The starting design is a nanobody modelled against a mostly helical face of VapC, a bacterial ribonuclease.

Target: MCKRREEGPEKVILVDTDVLIWVLRGREDIVRRFEEALEEKEGFVFITPVQEAEIFAGARKGEESLINSFLSSLKNIPIDSESGSRAGEYLAKYGKSHGTTLADAFVAAVASVNGLKLWTLNRKHFPMLKREDFFS

Starting binder: QVQLVQSGGGLVQAGGSLRLSCAASVRIPSGWLLGWYRQAPGKQRELVADIFLRSLTNYADSGKGRFTISRDNAKNTVYLQMNRLKPEDTAVYYCHAGRYEDPEANAWGQGTQVTVSS

The two are predicted to dock like this:
């Protein structure tokens, strides 16, 4: 009985929309890192419905099938009421001071509630998270 | 322009196996979705399986557990291994390659007939 579930290992990650877009675009350094995370035997790569919504909202005509194939192959954590309450706390604290959006607040909340490390290219959007809460 | 050349179809008895191959004319970068579709007479073309990156796969229910998609990046080739074939699998099979934010990149193979006799 080693570690508690709220402090997940480096291998259990939640992937933000900006990273997923670069994976879709095939940027080699990001794709390599993403594939390494997927292949890690004790690791898990998650998204939430927030990333799904953001990517589909930006989808161009004819892209829906490809986006669905990519995202449906990933593990998706549903947003529950505990995450909703946590997101609300984040919005109350950082909404005005840092411009935290509802989407960012939910992504941070899901990461926090589930003990996941967040992989994002824009850490400034997540003032509620500490340095150790981010994936490399 | 990517060209996709298919091989491996044919006539097989029910319960048999076939492996379909689809070779690309150029190296296919990691950001491409590769897949297999099929079309039986009088029906719409339907997804059979696709693969993104090295390992992100999806399978239609009709072939789940019997079909396996894979890719060999060194050979620029995607495969569909079809086991325990049924007469209902009879169709023309097409490989497909597509890329996010590049609608002109879409490419289809020429099609290969798979016929499963009872």
């Amino acid at each position: 009985m080693c570690k508690r579930r709220e402090e997940g290992p480096e291998k259990v990650i939640l992937v933000d929309t900006d990273v997923l877009i670069w994976v879709l675009r095939g940027r080699e350094d990001i794709v390599r890192r993403f594939e390494e995370a997927l292949e890690e035997k004790e690791g898990f790569v998650f998204i939430t419905p927030v990333q799904e919504a953001e990517i589909f909202a930006g989808a161009r005509k004819g892209e829906e099938s490809l986006i669905n194939s990519f995202l449906s192959s990933l593990k998706n954590i549903p947003i529950d009421s505990e995450s909703g309450s946590r997101a609300g706390e984040y919005l109350a604290k950082y909404g005005k001071s840092h411009g935290t959006t509802l989407a960012d607040a939910f992504v941070a909340a899901v990461a926090s509630v589930n003990g996941l490390k967040l992989w994002t290219l824009n850490r400034k959007h997540f003032p509620m998270l500490k340095r150790e809460d981010f994936f490399s | 322009q990517v060209q996709l050349v298919q091989s491996g179809g044919g006539l097989v008895q029910a319960g048999g196996s076939l492996r379909l191959s689809c070779a690309a004319s150029v190296r296919i970068p990691s950001g491409w979705l590769l897949g297999w579709y099929r079309q039986a007479p009088g029906k719409q073309r339907e997804l059979v399986a696709d693969i993104f990156l090295r390992s992100l796969t999806n399978y239609a229910d009709s072939g789940k557990g019997r079909f396996t998609i894979s890719r060999d990046n060194a050979k620029n080739t995607v495969y569909l291994q079809m086991n325990r074939l049924k007469p209902e699998d009879t169709a023309v099979y097409y490989c497909h390659a597509g890329r996010y934010e590049d609608p002109e990149a879409n490419a289809w193979g020429q099609g290969t007939q798979v016929t499963v006799s009872s």

Numbering runs sequentially along each chain, with no antibody scheme applied. Every structure and effect on binding here is a computational prediction, not a measurement.

The binder's CDR2 loop sets Phe52, Leu53 and Leu56 on a hydrophobic target patch that includes Val23, Leu24, Phe34, Leu38 and Phe70. Nearby, binder Arg54 pairs with target Glu35 and Glu39. In CDR3, Tyr100 lies between the target helices carrying Leu24 and Ile67, while Glu101 pairs with target Arg25.

Each design adds mutations to the baseline, the best binder so far.

## Design 1: A hydroxyl and a shorter chain

What does F52Y+L56A do to affinity for the target?

Prediction: Reduces it sharply. Binder Phe52 and Leu56 both rest against target Phe70 in the baseline, but the variant cannot be placed reliably. Burying a hydroxyl while removing most of a leucine plausibly suits this greasy patch poorly.

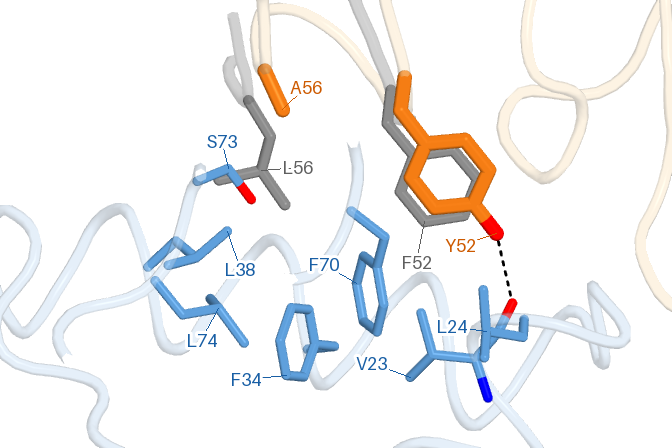
F52Y+L56A near target Leu24, Leu38 and Phe70, with old side chains gray, new ones orange and target residues blue. Only one of the repeated predictions is pictured each time, with dashes for its possible hydrogen bonds; the description keeps to bonds found in a majority of the models.

## Design 2: Rings in CDR2

How does R54F+N58H rate as a modification?

Prediction: Harmful, most likely. Binder Phe54 still leans on target Glu35 but cannot form arginine's salt bridges. Binder His58 loses asparagine's hydrogen bonds to target Ser72 and the Ser69 backbone. Either loss could explain the decline.

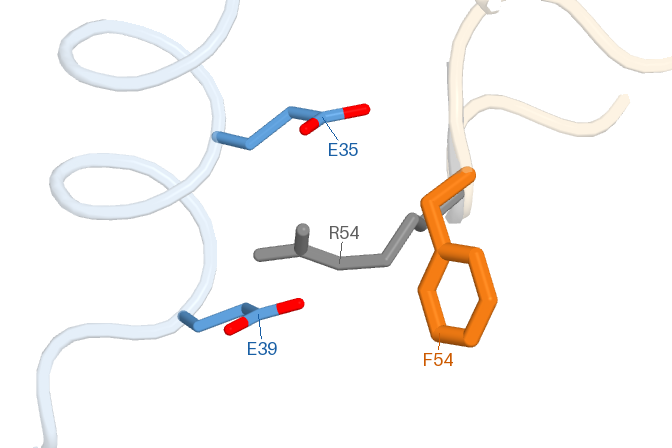
R54F beside target Glu35 and Glu39.

## Design 3: Moving positive charge

Does the R27L+L33K+R99P variant hold the target more tightly?

Prediction: Seemingly not; its grip loosens greatly. No dependable binding arrangement emerges. In the baseline, binder Arg27 pairs with target Glu28, binder Leu33 meets target Leu66, and binder Arg99 bonds to the target's Arg25 backbone. None of the replacements offers the same chemistry, and proline may also bend CDR3.

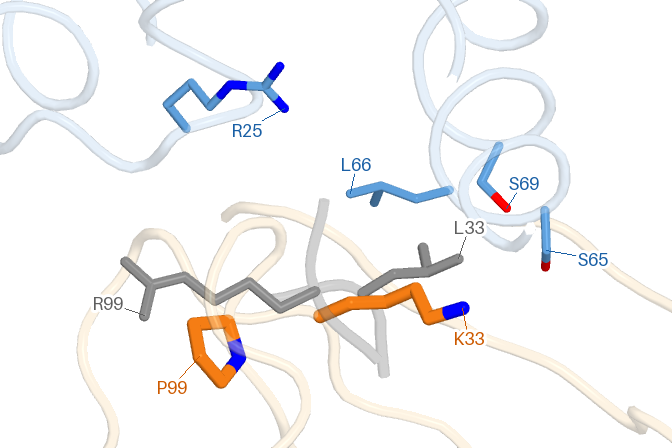
L33K+R99P near target Arg25, Leu66 and Ser69.

## Design 4: Branched side chains

If you try L56I+R99L, what should you anticipate for binding?

Prediction: A steep decline. The binder's position becomes uncertain, so we can only infer why. Isoleucine branches closer to the backbone and may fit poorly against target Leu38 and Phe70. Binder Leu99 also lacks arginine's side-chain hydrogen-bond donors.

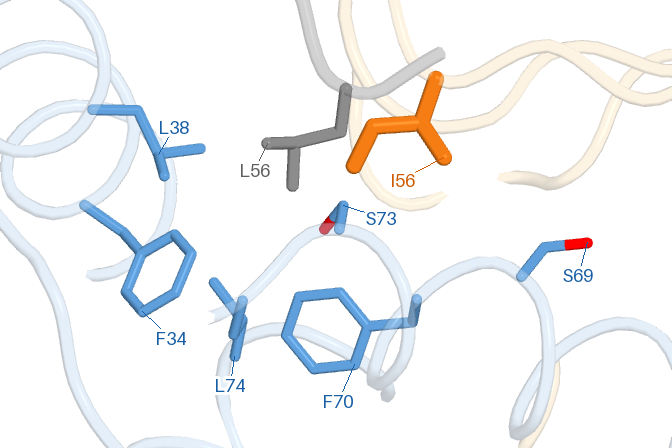
L56I among target Leu38, Phe70, Ser73 and Leu74.

## Design 5: Isoleucines and a shorter acid

True or false: L33I+Y100I+E101D costs the binder some binding.

Prediction: True, and the loss is large. Binder Ile33 lets go of target Ser69, and binder Ile100 no longer lies against target Arg25. The shorter binder Asp101 loses both the salt bridge to that arginine and the backbone hydrogen bond to target Glu63, suggesting that reach matters here.

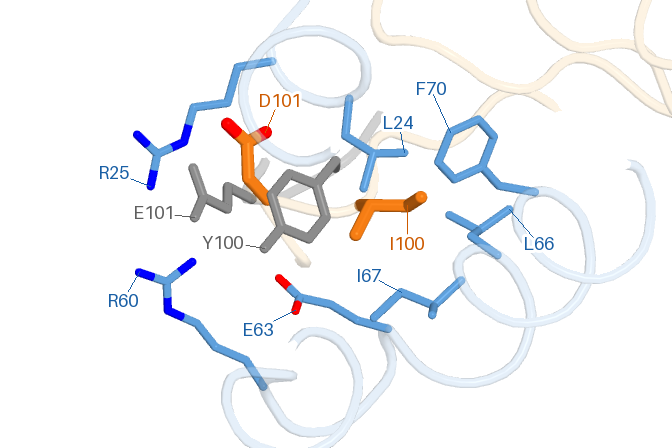
Y100I+E101D near target Arg25, Arg60 and Glu63.

## Design 6: Swaps within families

Would F52W+Y100F+E101D tighten or loosen the grip?

Prediction: Loosen it considerably. Despite its size, binder Trp52 loses contact with target Val23, while binder Phe100 loses target Leu66. Binder Asp101 keeps the salt bridge this time but sits close to target Glu63, where the negative charges may repel.

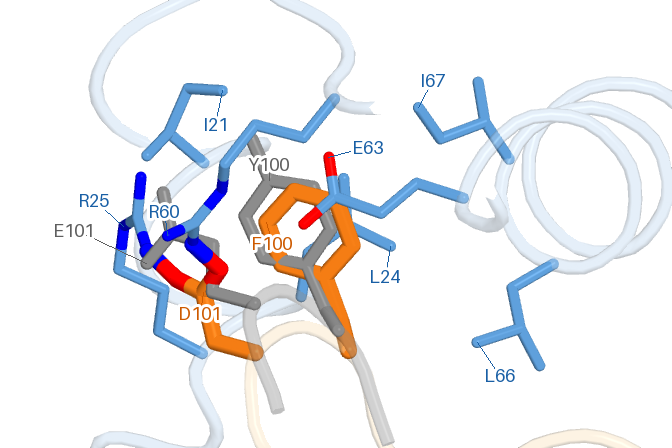
Y100F+E101D beside target Arg25, Glu63 and Leu66.

## Design 7: An aromatic stretch

What happens to affinity with G98Y+R99H+Y100F?

Prediction: It falls a long way. Binder Tyr98 gains contact with target Leu66, and binder Phe100 keeps tyrosine's neighbors. However, binder positions 99 and 101 lose their hydrogen bonds to target Arg25 and Glu63. Replacing a flexible glycine with a large ring may distort the loop.

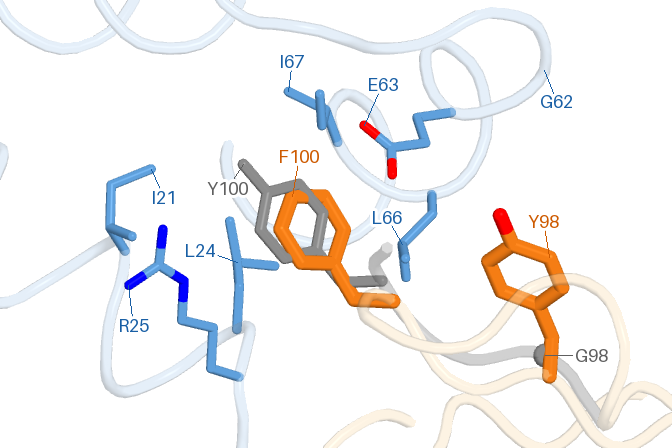
G98Y+Y100F near target Glu63, Leu66 and Ile67.

## Design 8: An amide and a lysine

How should we rate G31N+R54K for binding?

Prediction: Beneficial, most likely. Where glycine only grazed the surface, binder Asn31 hydrogen-bonds to the target's Leu24 backbone and nestles against its Gly26. Binder Lys54 keeps the salt bridge to target Glu39 but drops the one to Glu35. An amide suits the exposed backbone at a helix end, though neither mutation is tested alone. Both enter the baseline.

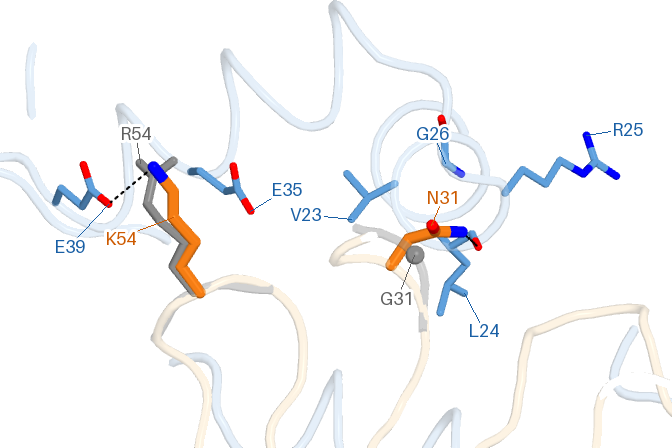
G31N+R54K near target Leu24, Gly26, Glu35 and Glu39.

## Design 9: Revisiting CDR3

Does G98A+R99Q+Y100F give a firmer hold?

Prediction: Seemingly not; the grip stays similar. Binder positions 98 and 99 only brush target Leu66 before and after, so Arg99 apparently has little to lose in this baseline. Binder Phe100 trades target Ile21 for Leu66. The baseline stays put.

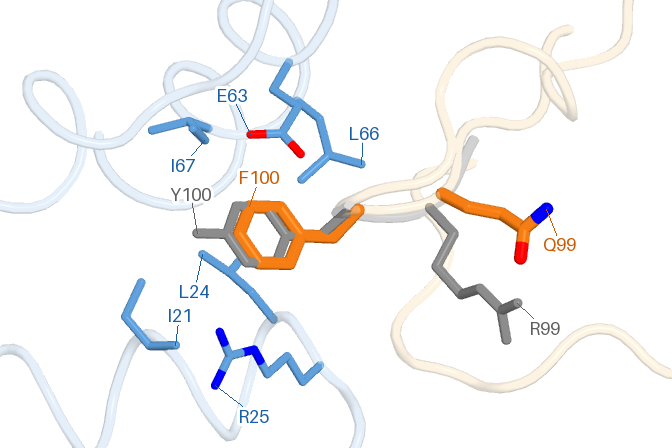
R99Q+Y100F near target Ile21, Arg25 and Leu66.

## Design 10: Aspartates and a phenyl ring

What would you expect from S30D+Y100F+N106D?

Prediction: Essentially no change in binding. Binder Ser30's hydrogen bond to target Glu35 gives way to contact between like charges, and binder Lys54 loses its bridge to target Glu39. Binder Phe100 keeps most of its neighbors, and Asp106 makes no lasting contact. The contacts don't explain the lack of a penalty.

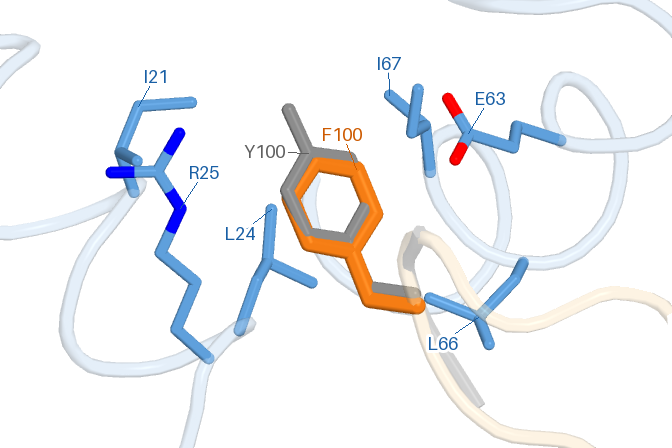
Y100F among target Leu24, Arg25, Glu63 and Ile67.

## Design 11: The aspartates alone

True or false: S30D+N106D sacrifices some binding.

Prediction: False; binding is retained. Binder Asp30 again presses against target Glu35, and the bridge to target Glu39 again disappears. Comparison with design 10 suggests that binder Tyr100's hydroxyl matters little here. Neither design is carried forward.

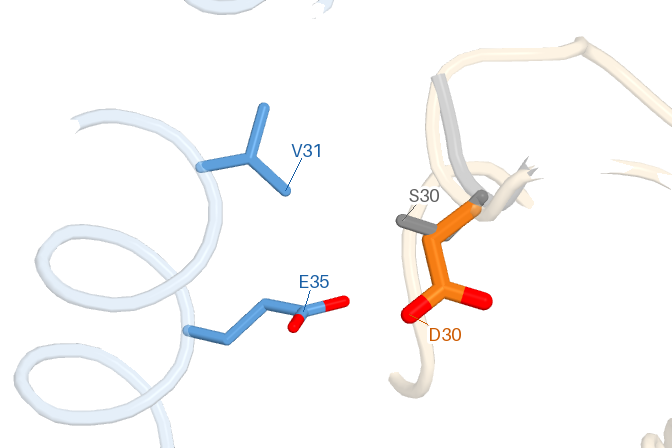
S30D beside target Val31 and Glu35.

## Design 12: CDR1 and the CDR3 ring

Does I28L+S30D+Y100F tighten or loosen the hold?

Prediction: Tightens it. Binder Asp30 sits against target Glu35, and binder Lys54 switches its salt bridge to that glutamate, perhaps easing the repulsion. Binder Phe100 keeps tyrosine's contacts. Position 28 has no steady partner before or after, so the contacts cannot explain any part it plays. All three mutations join the baseline.

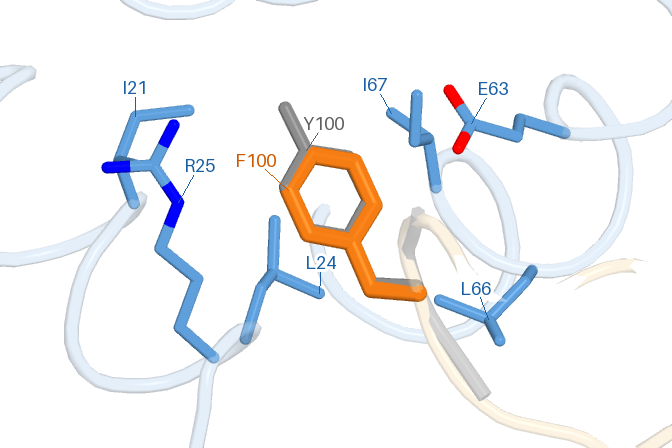
Y100F among target Ile21, Leu24, Arg25 and Ile67.

## Design 13: Trading polarity

Where does D30S+N31L+L56R take affinity?

Prediction: Far lower. Binder Ser30 and Leu31 make no lasting contacts, so Asn31's hydrogen bonds are gone. Of leucine's target partners, binder Arg56 keeps only Leu38, and binder Phe52 slips off target Val23 and Leu24. A charge in the hydrophobic patch may help displace the binder.

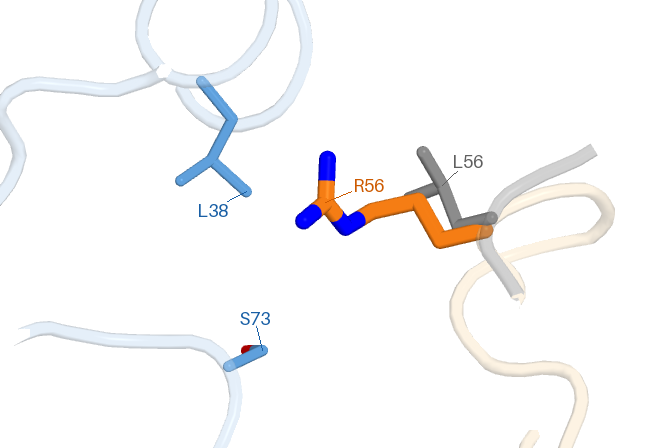
L56R near target Leu38 and Ser73, with the old binder overlaid on the new pose.

## Design 14: Restoring original residues

What is the verdict on N31G+F100Y?

Prediction: Probably harmful to binding. Binder Gly31 loses asparagine's hydrogen bonds to the target backbone at Leu24 and Arg25, while binder Tyr100 keeps all of phenylalanine's partners. Since those rings look interchangeable in designs 10 and 11, losing Asn31 is the likelier cause.

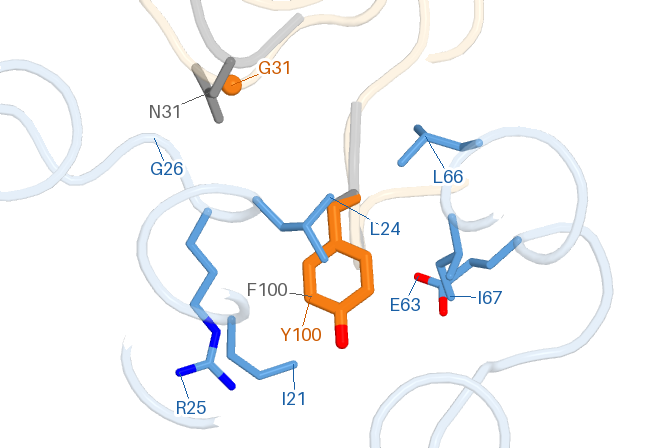
N31G+F100Y near target Leu24, Arg25 and Gly26.

## Design 15: A longer amide and a histidine

Does the N31Q+L53H variant cling more tightly?

Prediction: Apparently not; it is much looser. Binder Gln31 touches the target's helix end without bonding to its backbone, perhaps because it is too long. Binder His53 gains a hydrogen bond to the target's Val23 backbone but gives up leucine's hydrophobic contact with target Phe34.

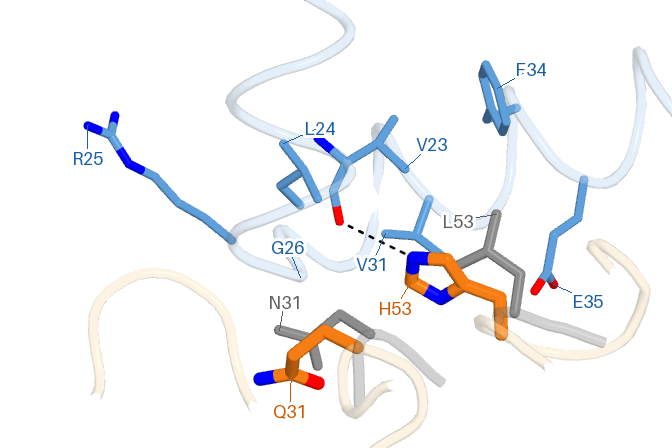
N31Q+L53H near target Val23, Gly26 and Phe34.

## Design 16: Neighboring acids

What outcome would you anticipate for D30E+N31D+F100Y?

Prediction: A large decline in binding. Binder Asp31 resembles asparagine in shape, but its charged side chain cannot donate hydrogen bonds, and those to target Leu24 and Arg25 vanish. That probably contributes, although binder Glu30 also eases away from target Glu35 and binder Glu101 loses its backbone bond to target Glu63.

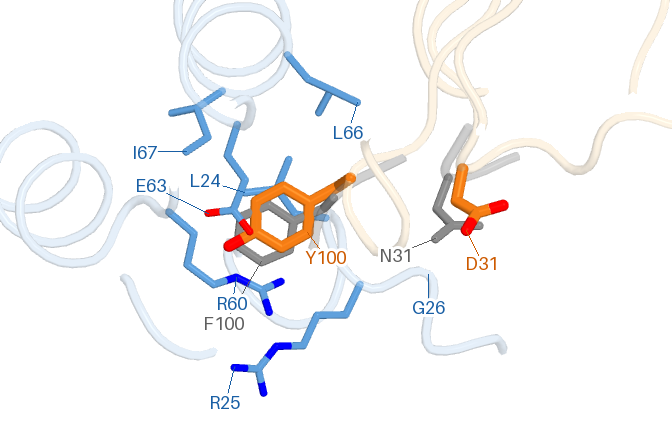
N31D+F100Y near target Leu24, Arg25 and Glu63.

## Design 17: Extra methyls and an acid

True or false: S55T+G98A+N106D weakens binding.

Prediction: False; it stays about level. Binder positions 55 and 98 still only skim target Leu38 and Leu66, respectively, and position 106 remains without a steady partner. These peripheral sites seem to tolerate modest changes. The baseline is unchanged.

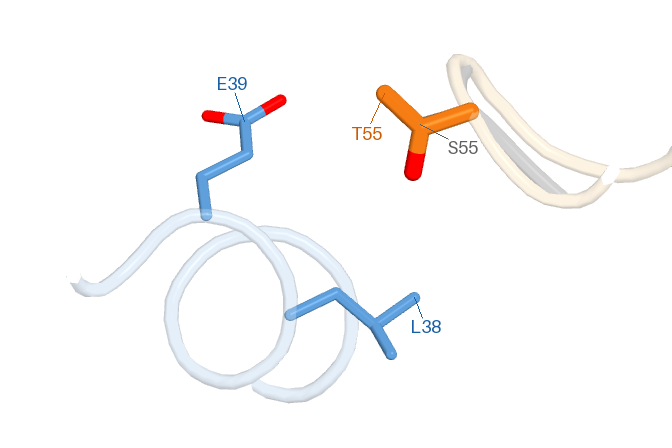
S55T beside target Leu38 and Glu39.

## Design 18: Moving a ring along

Would F52L+L53F+G98S firm up or relax the grip?

Prediction: Relax it. Binder Leu52 keeps target Phe70 but no longer reaches Val23 or Leu24. Binder Phe53 gains target Val31 and Phe70 while losing Phe34, and binder Ser98 remains peripheral. The patch appears to care where the ring sits.

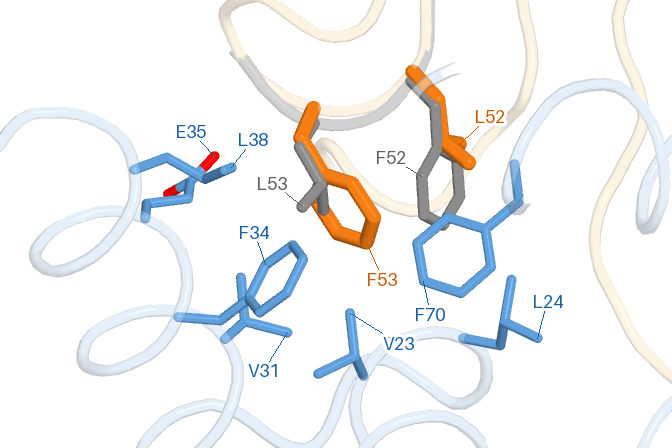
F52L+L53F among target Val23, Leu24, Phe34 and Phe70.

## The resulting binder

The best overall is design 12, carrying I28L+S30D+G31N+R54K+Y100F. It is predicted to bind far better than the start, with a confidently modelled interface.

Final binder: QVQLVQSGGGLVQAGGSLRLSCAASVRLPDNWLLGWYRQAPGKQRELVADIFLKSLTNYADSGKGRFTISRDNAKNTVYLQMNRLKPEDTAVYYCHAGRFEDPEANAWGQGTQVTVSS

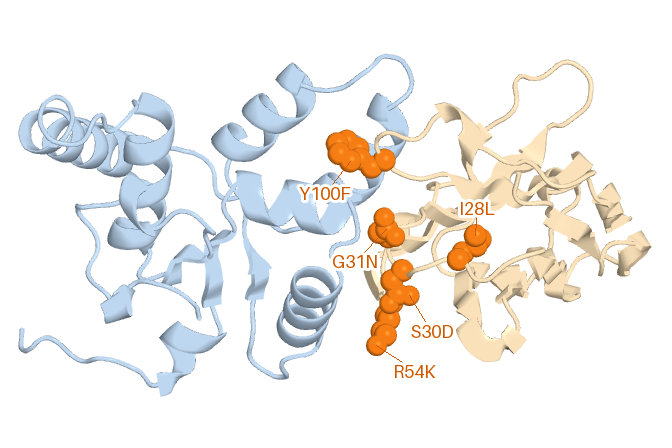
The final complex, with the target pale blue, the binder pale orange and side chains that differ from the start as orange spheres.

## What this target wants

The predictions favor a closely fitted hydrophobic center: binder Phe52, Leu53 and Leu56 over the patch around target Phe70. At binder position 100, either phenylalanine or tyrosine suits the space between target Leu24 and Ile67.

Around that center, they favor polar groups with the proper reach. Binder Asn31 bonds to the backbone at a target helix end, which glycine, leucine, glutamine and aspartate all fail to do. Binder Lys54 answers target Glu35, binder Asn58 engages target Ser69 and Ser72, and binder Glu101 reaches target Arg25. Modest changes appear tolerable at binder positions 55, 98 and 106.

Because mutations come in groups, individual preferences remain inferences. Still, the predictions argue against resizing the binder's hydrophobic CDR2 residues or making them polar, crowding CDR3 with rings, shortening Glu101, and giving up Asn31.